Q: What is the target?

A: Competence protein ComG from Exiguobacterium, possibly just one domain of it.

Q: The starting binder is a 91-residue minibinder, and these are the sequences.

Target: MIVVTWILGASLFWYTDIERSTERLSRDILAIRFEAHLLVAKANCKAKAAVITRPTGTVSCRPLGSGTTEVEIRLVTGERHKEVIYFDE

Starting binder: SELEEKLDELEAADDEGVPEIDEKTLDKVDKDLDKTEKSNNSMAAAVASSGPGAAILKKALDKMYKKNSKLLKRARRILRRMRRKLAKKNQ

A model of the two together, with the target as the first chain:
């Protein structure tokens, strides 16, 4: 009884801890995917409207004025991110 | 599997050509990999020291440990490749 209860309790704790850790890794990977597309925007969208299509997602740039551009990233897996970036000058 | 699918997506993004990913982002992923590896190793140590009993459960946990260890090694390999590309561009 005591040994089985101990092992069951420890396994539940371990499973929860691993699940939380892998969810964190999944969010980190998602952040890398967004960063990669944001860098594409920074290279291609200085003060102009553009839509750039990649196999892994799309980058949409909409100029706002004063050297700023709204970037929307839509990953092929459905995740979306919006950010305003500033171009020097 | 969910982690494996995410690693497939990361590898696909890296294969497309990696723009200059912020090194701080890669550092955060490495840190989170270390935490996950520590958790995985803690379970294996607890199972190894728990004595007899619940053999079927312990076998299943060992199988999960081995699977997770393999995925963590793959993740580090992908990140190492990404860091090499970043370092090469800075030369």
């Amino acid at each position: 009884m005591i040994v089985v209860t101990w092992i069951l309790g420890a396994s539940l704790f371990w499973y929860t801890d691993i699940e939380r850790s892998t969810e964190r890794l999944s969010r980190d990977i998602l952040a890398i995917r967004f960063e990669a597309h944001l860098l594409v925007a920074k290279a291609n969208c200085k003060a102009k409207a553009a839509v750039i299509t990649r196999p892994t997602g799309t980058v949409s740039c909409r100029p706002l004025g004063s050297g700023t551009t709204e970037v929307e990233i839509r990953l092929v897996t459905g995740e979306r991110h919006k950010e305003v970036i500033y171009f020097d000058e | 599997s969910e982690l494996e699918e995410k690693l497939d997506e990361l590898e696909a993004a890296d294969d497309e050509g990696v723009p200059e990913i912020d090194e701080k982002t890669l550092d955060k992923v490495d840190k989170d990999l270390d935490k996950t590896e520590k958790s995985n190793n803690s379970m294996a140590a607890a199972v190894a020291s728990s004595g007899p009993g619940a053999a079927i459960l312990k076998k299943a946990l060992d199988k999960m440990y081995k699977k997770n260890s393999k995925l963590l090694k793959r993740a580090r390999r992908i990140l190492r490749r990404m860091r090499r590309k970043l370092a090469k561009k800075n030369q």

Where is the site?

A: Mostly along a helical stretch of the target from Ile7 to Val40, with neighbouring strand and loop residues such as Arg54, Pro55 and Thr56. All structures and outcomes here are computed, not measured.

Q: Each mutant is built on and compared with the reference, the best design so far. Binder Asp32 lies against target Arg24 and Leu25, forming a salt bridge with the arginine, close to the like-charged target Asp28. How does Asp32Glu affect binding?

A: Predicted binding suffers greatly. The mutant has no reliable pose, so its contacts are unknown. The charge is unchanged, which suggests the extra length fits poorly between the target's arginine and aspartate.

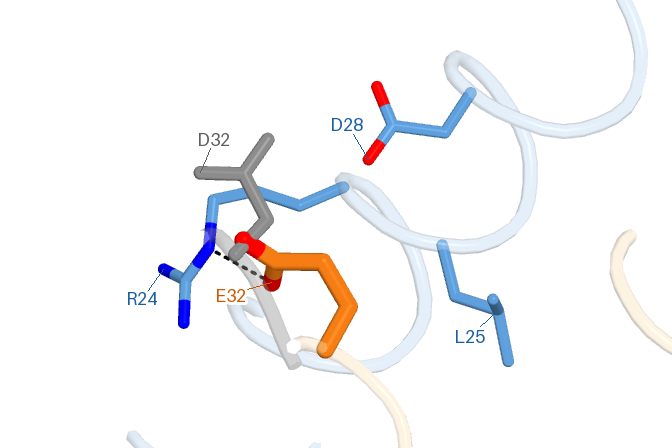
Asp32Glu beside target Arg24, Leu25 and Asp28, with the old side chain gray, the new one orange and target residues blue. Only one of the repeated predictions is pictured each time, with dashes for its possible hydrogen bonds; the text follows the consensus of the predictions, so the two can differ.

Q: Binder Leu10 rests on target Ile29, while binder Glu20, in a loop, grazes target Glu35 and Leu39. Would I regret ordering Leu10Tyr with Glu20Gln?

A: Probably; predicted binding gets much worse. The model cannot place this mutant confidently, and the pair alone doesn't show which mutation is responsible.

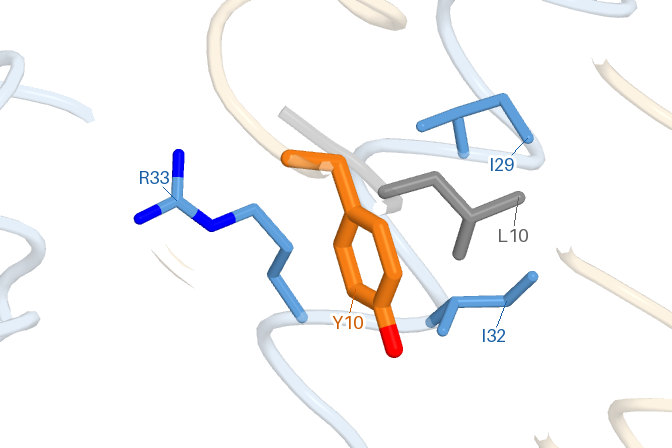
Leu10Tyr with target Ile29, Ile32 and Arg33.

Q: Binder Glu9 packs against target Arg33 and pairs with its charge, and binder Lys28 pairs with target Asp28. Any binding benefit from Glu9Tyr plus Lys28Arg?

A: None. Together they are a large predicted liability, with no trustworthy pose. Tyrosine gives up a salt bridge, whereas arginine could keep one, but the effects aren't separated here.

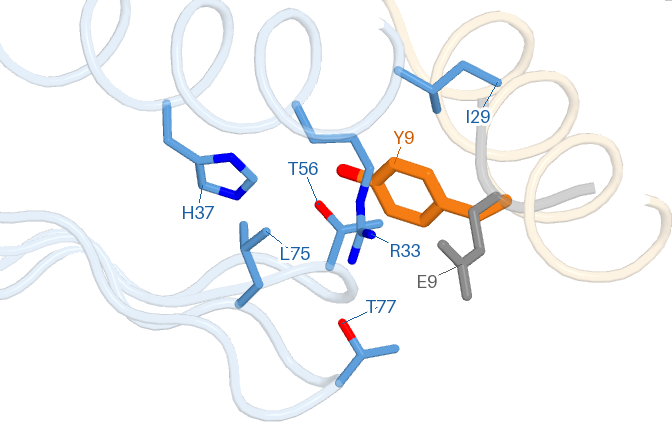
Glu9Tyr, laid onto the earlier design's pose, with target Ile29, Arg33, His37 and Thr56.

Q: Say we combine Leu10Tyr, at the contact with target Ile29, and Thr36Asn, whose threonine sits on target Ser21 and Leu25. Gain, loss or no real change?

A: A predicted loss, and the pose is uncertain. Asparagine lacks threonine's methyl group and might suit the target's leucine less, though the tyrosine could account for the loss.

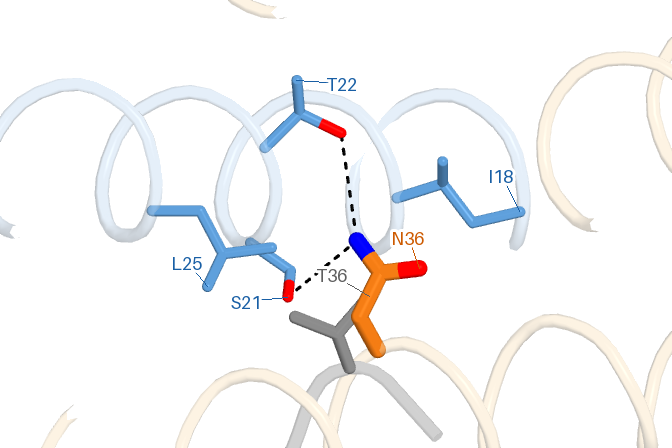
Thr36Asn with target Ile18, Ser21, Thr22 and Leu25.

Q: Binder Lys28 has that salt bridge to target Asp28. Would one expect Lys28Ser to bind less well than the reference?

A: No, comparable binding is expected. Serine scarcely reaches the aspartate, and binder Ile21 picks up contact with target Ile32. The bridge seems dispensable, as exposed ones often are. The reference stays unchanged.

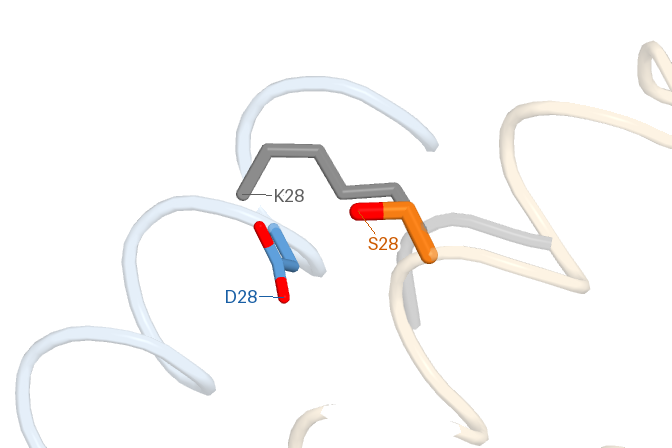
Lys28Ser with target Asp28.

Q: Binder Leu7, in the first helix, only brushes target Ile29. Characterise the effect of Leu7Gln.

A: Strongly unfavourable in the prediction, with no dependable pose. So slight a contact doesn't explain it. Perhaps the leucine helps hold the binder's own helices together.

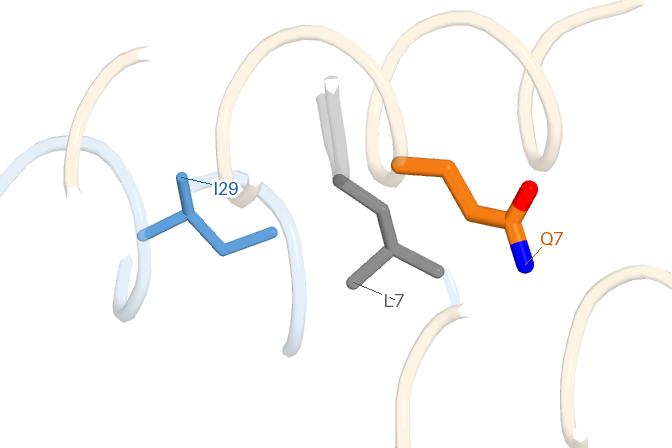
Leu7Gln with target Ile29.

Q: In the second helix, binder Ser39 hydrogen-bonds to target Asp17, and binder Met43 lies on target Trp14. Is Ser39Asn with Met43Ala an order I'd regret?

A: Probably; predicted binding gets worse, and the placement is doubtful. Alanine would cover less of the tryptophan ring, and asparagine could misalign the hydrogen bond. Either or both may matter.

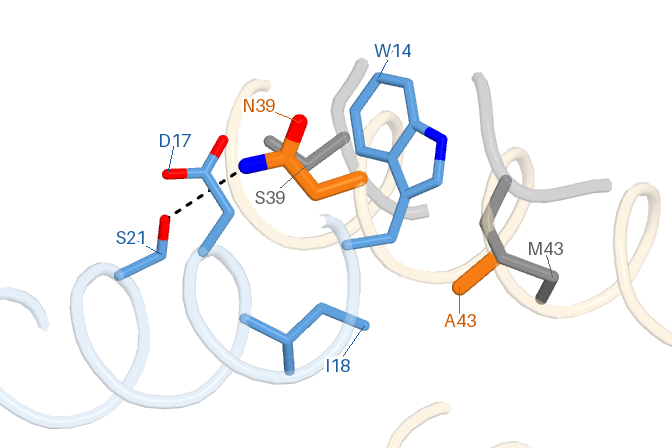
Ser39Asn and Met43Ala with target Trp14, Asp17, Ile18 and Ser21.

Q: Binder Lys35 sits near target Arg24, another positive charge. Does Lys35Arg offer any benefit?

A: None; it's a major predicted liability, without a convincing pose. Arginine keeps the repulsion and adds bulk, which might disturb target Arg24's pairing with binder Asp32.

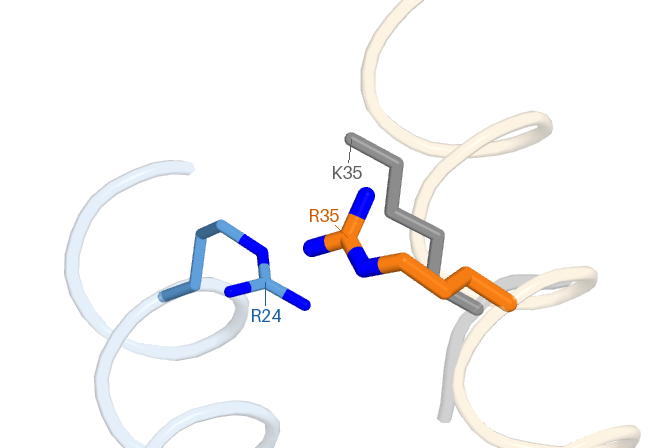
Lys35Arg, laid onto the earlier design's pose, with target Arg24.

Q: Binder Met64, in the third helix, makes glancing contact with target Tyr15. Say we engineer in Met64His: gain, loss or neither?

A: No real change is predicted. Histidine settles against the tyrosine, and binder Ile21 again meets target Ile32, but these contacts apparently add little. The reference keeps methionine.

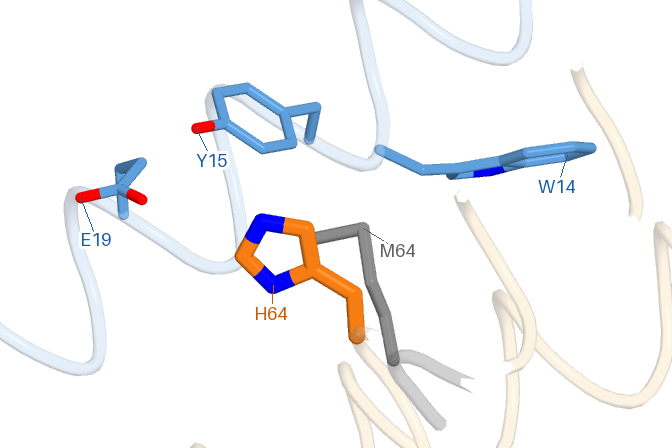
Met64His with target Trp14, Tyr15 and Glu19.

Q: Back to binder Asp32 and its salt bridge with target Arg24. Is Asp32Thr expected to bind less well than the reference?

A: Yes, much weaker binding is predicted, and no pose is credible. Threonine removes the charge, while glutamate kept it and also fared badly. The position seems to need both the charge and the short reach of aspartate.

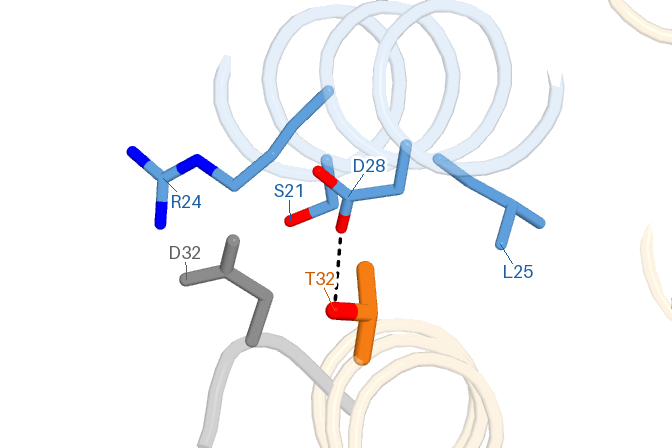
Asp32Thr with target Ser21, Arg24, Leu25 and Asp28.

Q: Binder Val29 nestles against target Asp28 and Ile32. What is the effect of Val29Arg?

A: Predicted binding suffers severely, and the model finds no firm placement. Although arginine could in principle pair with the aspartate, a long, charged side chain probably fits badly where valine meets the target's isoleucine.

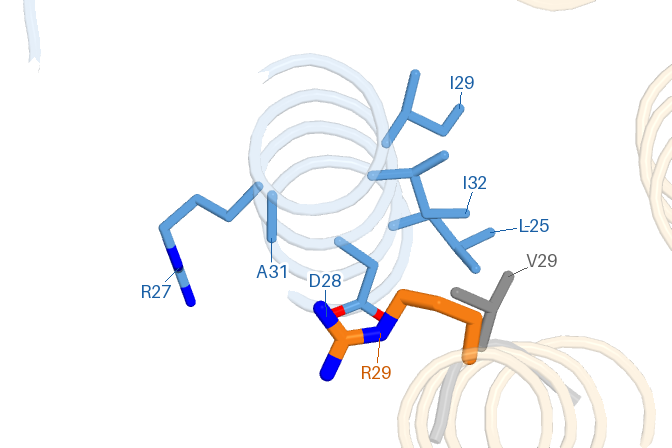
Val29Arg, laid onto the earlier design's pose, with target Leu25, Asp28, Ile29 and Ile32.

Q: Would I regret Leu10Tyr alone, replacing the leucine that rests on target Ile29?

A: Probably; predicted binding is far worse, again with an unreliable pose. The ring may be too bulky for this snug aliphatic contact. It could account for both earlier losses involving Leu10Tyr, though why the pairing with Thr36Asn suffers less is unexplained.

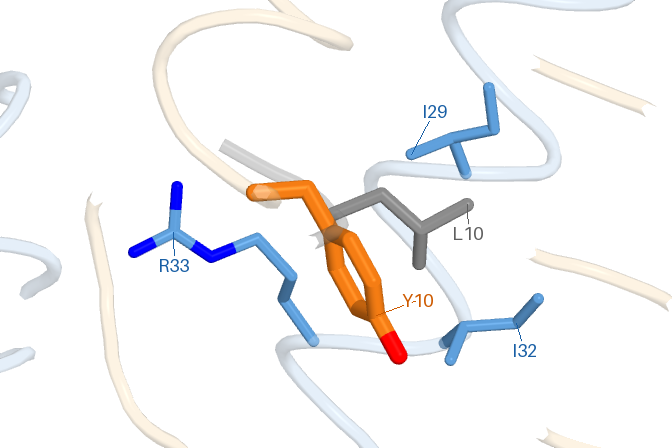
Leu10Tyr with target Ile29, Ile32 and Arg33.

Q: Binder Glu9 and Asp32 form salt bridges with target Arg33 and Arg24, respectively. Any benefit from Glu9Arg with Asp32Glu?

A: None. The pair is a large predicted liability and yields no secure pose. An arginine facing target Arg33 could be repelled, but Asp32Glu alone already causes a large loss, so Glu9Arg can't be judged.

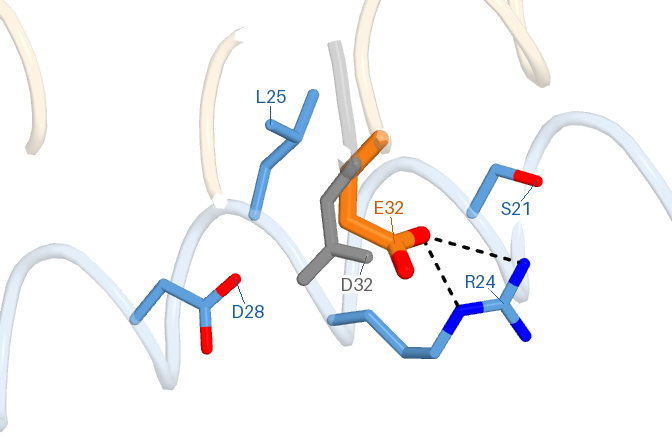
Asp32Glu with target Ser21, Arg24, Leu25 and Asp28.

Q: Say we make only Glu9Tyr, where the glutamate lies against target Arg33. Gain, loss or no real change?

A: A large predicted loss, with the pose in doubt. Lost charge pairing or added bulk could be the cause. This mutation suffices to explain the earlier result with Lys28Arg, leaving that arginine's effect unknown.

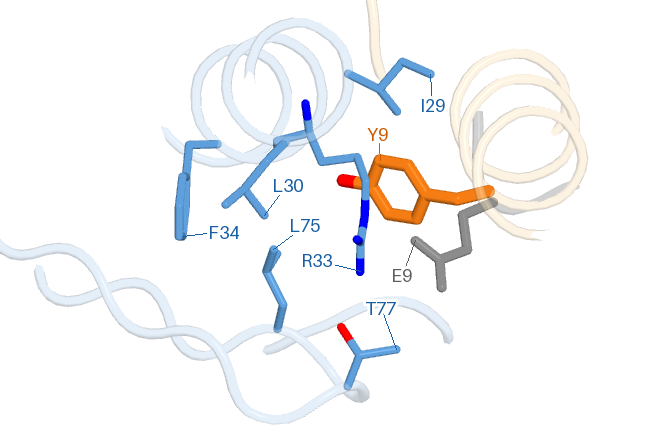
Glu9Tyr, laid onto the earlier design's pose, with target Ile29, Leu30, Arg33 and Phe34.

Q: Binder Ala13, in the first helix, hardly reaches target Arg33. Would one expect Ala13Leu to bind less well than the reference?

A: No; much better binding is expected. Leucine packs against target Ile32, Arg33 and Ala36, and binder Met43 gains contact with target Ile18. The leucine probably fills space that alanine leaves empty, burying nonpolar surface that includes the arginine's hydrocarbon stem. This mutant becomes the reference.

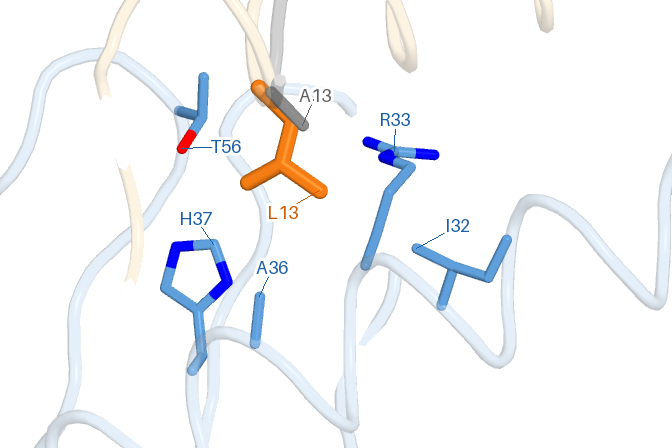
Ala13Leu with target Ile32, Arg33, Ala36, His37 and Thr56.

Q: In this reference, binder Lys6 touches target Ser26 and Ile29 and forms a salt bridge with target Glu79, near the like-charged target Arg33. Binder Leu61 rests on target Ser11. Characterise Lys6Gln with Leu61Phe.

A: Favourable: predicted binding improves, and both mutations join the reference. Glutamine keeps the packing, adds target Leu30 and hydrogen-bonds to target Arg33, while phenylalanine stays on target Ser11. Binder Leu3 gains a backbone hydrogen bond with target Ser26, and binder Leu13 trades target Ile32 for Thr56. Binder Asp22 no longer sits close to the like charge of target Glu35.

The salt bridges from binder positions 6 and 9 both disappear, so charge alone may not explain the Glu9Tyr result. Replacing repulsion at target Arg33 with a hydrogen bond plausibly helps, but neither mutation can be credited separately.

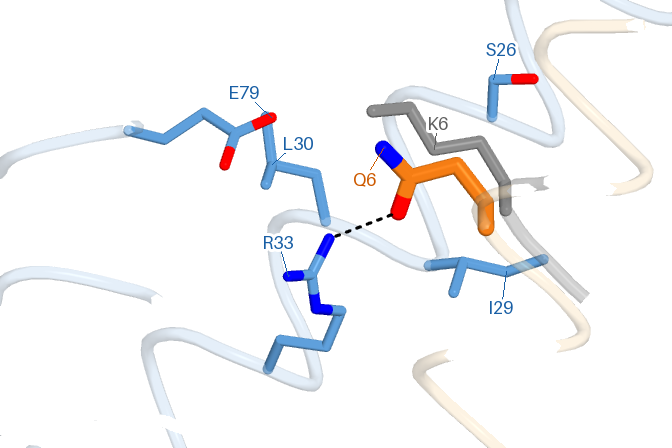
Lys6Gln with target Ser26, Ile29, Leu30, Arg33 and Glu79.

Q: Binder Gln6 now lies against target Ser26, Ile29 and Leu30 and hydrogen-bonds to target Arg33. Would I regret ordering Gln6Leu?

A: Probably; predicted binding gets worse. Leucine keeps target Ser26 and Ile29 but loses Leu30 and the bond to Arg33. Binder Leu3 also loses its backbone hydrogen bond, while binder Val29 and Met43 regain target Asp28 and Ile18, respectively. Lysine and leucine both lack glutamine's bond to the arginine, which suggests a neutral, polar tip suits this spot. Glutamine stays.

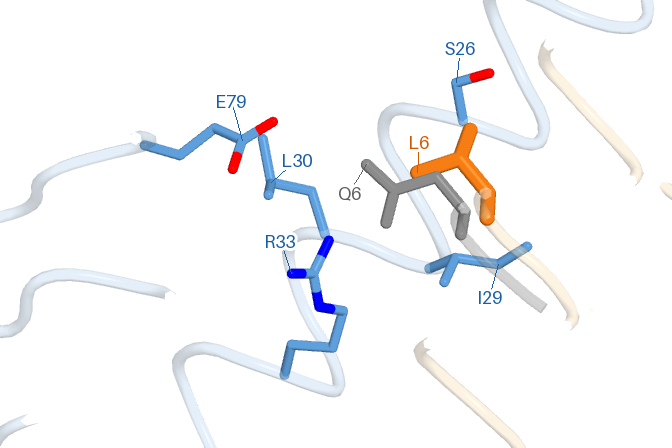
Gln6Leu with target Ser26, Ile29, Leu30, Arg33 and Glu79.

Q: Which design is best overall?

A: The one carrying Lys6Gln, Ala13Leu and Leu61Phe. Its modelled interface is confident, and it is predicted to bind far better than the start.

Final binder: SELEEQLDELEALDDEGVPEIDEKTLDKVDKDLDKTEKSNNSMAAAVASSGPGAAILKKAFDKMYKKNSKLLKRARRILRRMRRKLAKKNQ

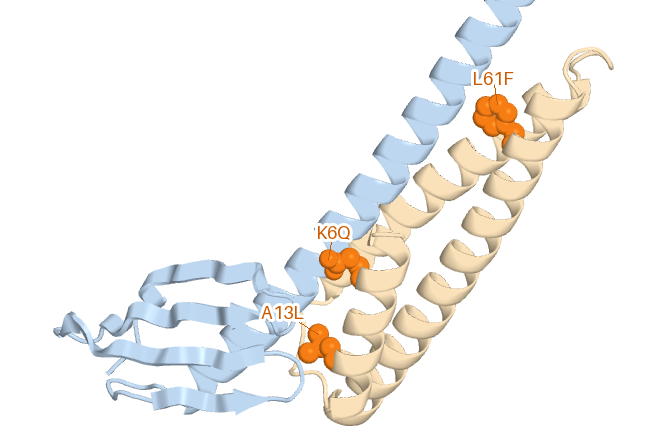
The final complex, with the target pale blue, the binder pale orange and side chains that differ from the start as orange spheres.

Q: What does this target want from a binder?

A: The predictions favor aliphatic packing along the target's helix: binder Leu13 against target Arg33 and Ala36, Leu7 and Leu10 by target Ile29, and Val29 on target Ile32. Among polar residues, they favor binder Gln6 and Glu9 beside target Arg33, and the short Asp32 paired with target Arg24.

Binder Thr36, Ser39, Met43 and Phe61 extend the interface toward the target's N-terminus, though their individual worth is unresolved. Binder Glu16 pairs with target Arg54 but is untested. Binder positions 28 and 64 tolerate serine and histidine.

On the binder, the predictions argue against tyrosine at 9 or 10, arginine at 29 or 35, glutamine at 7, leucine at 6, and glutamate or threonine at 32. They favor added bulk where there appears to be room, as at 13, and keeping the existing size where the fit is already close.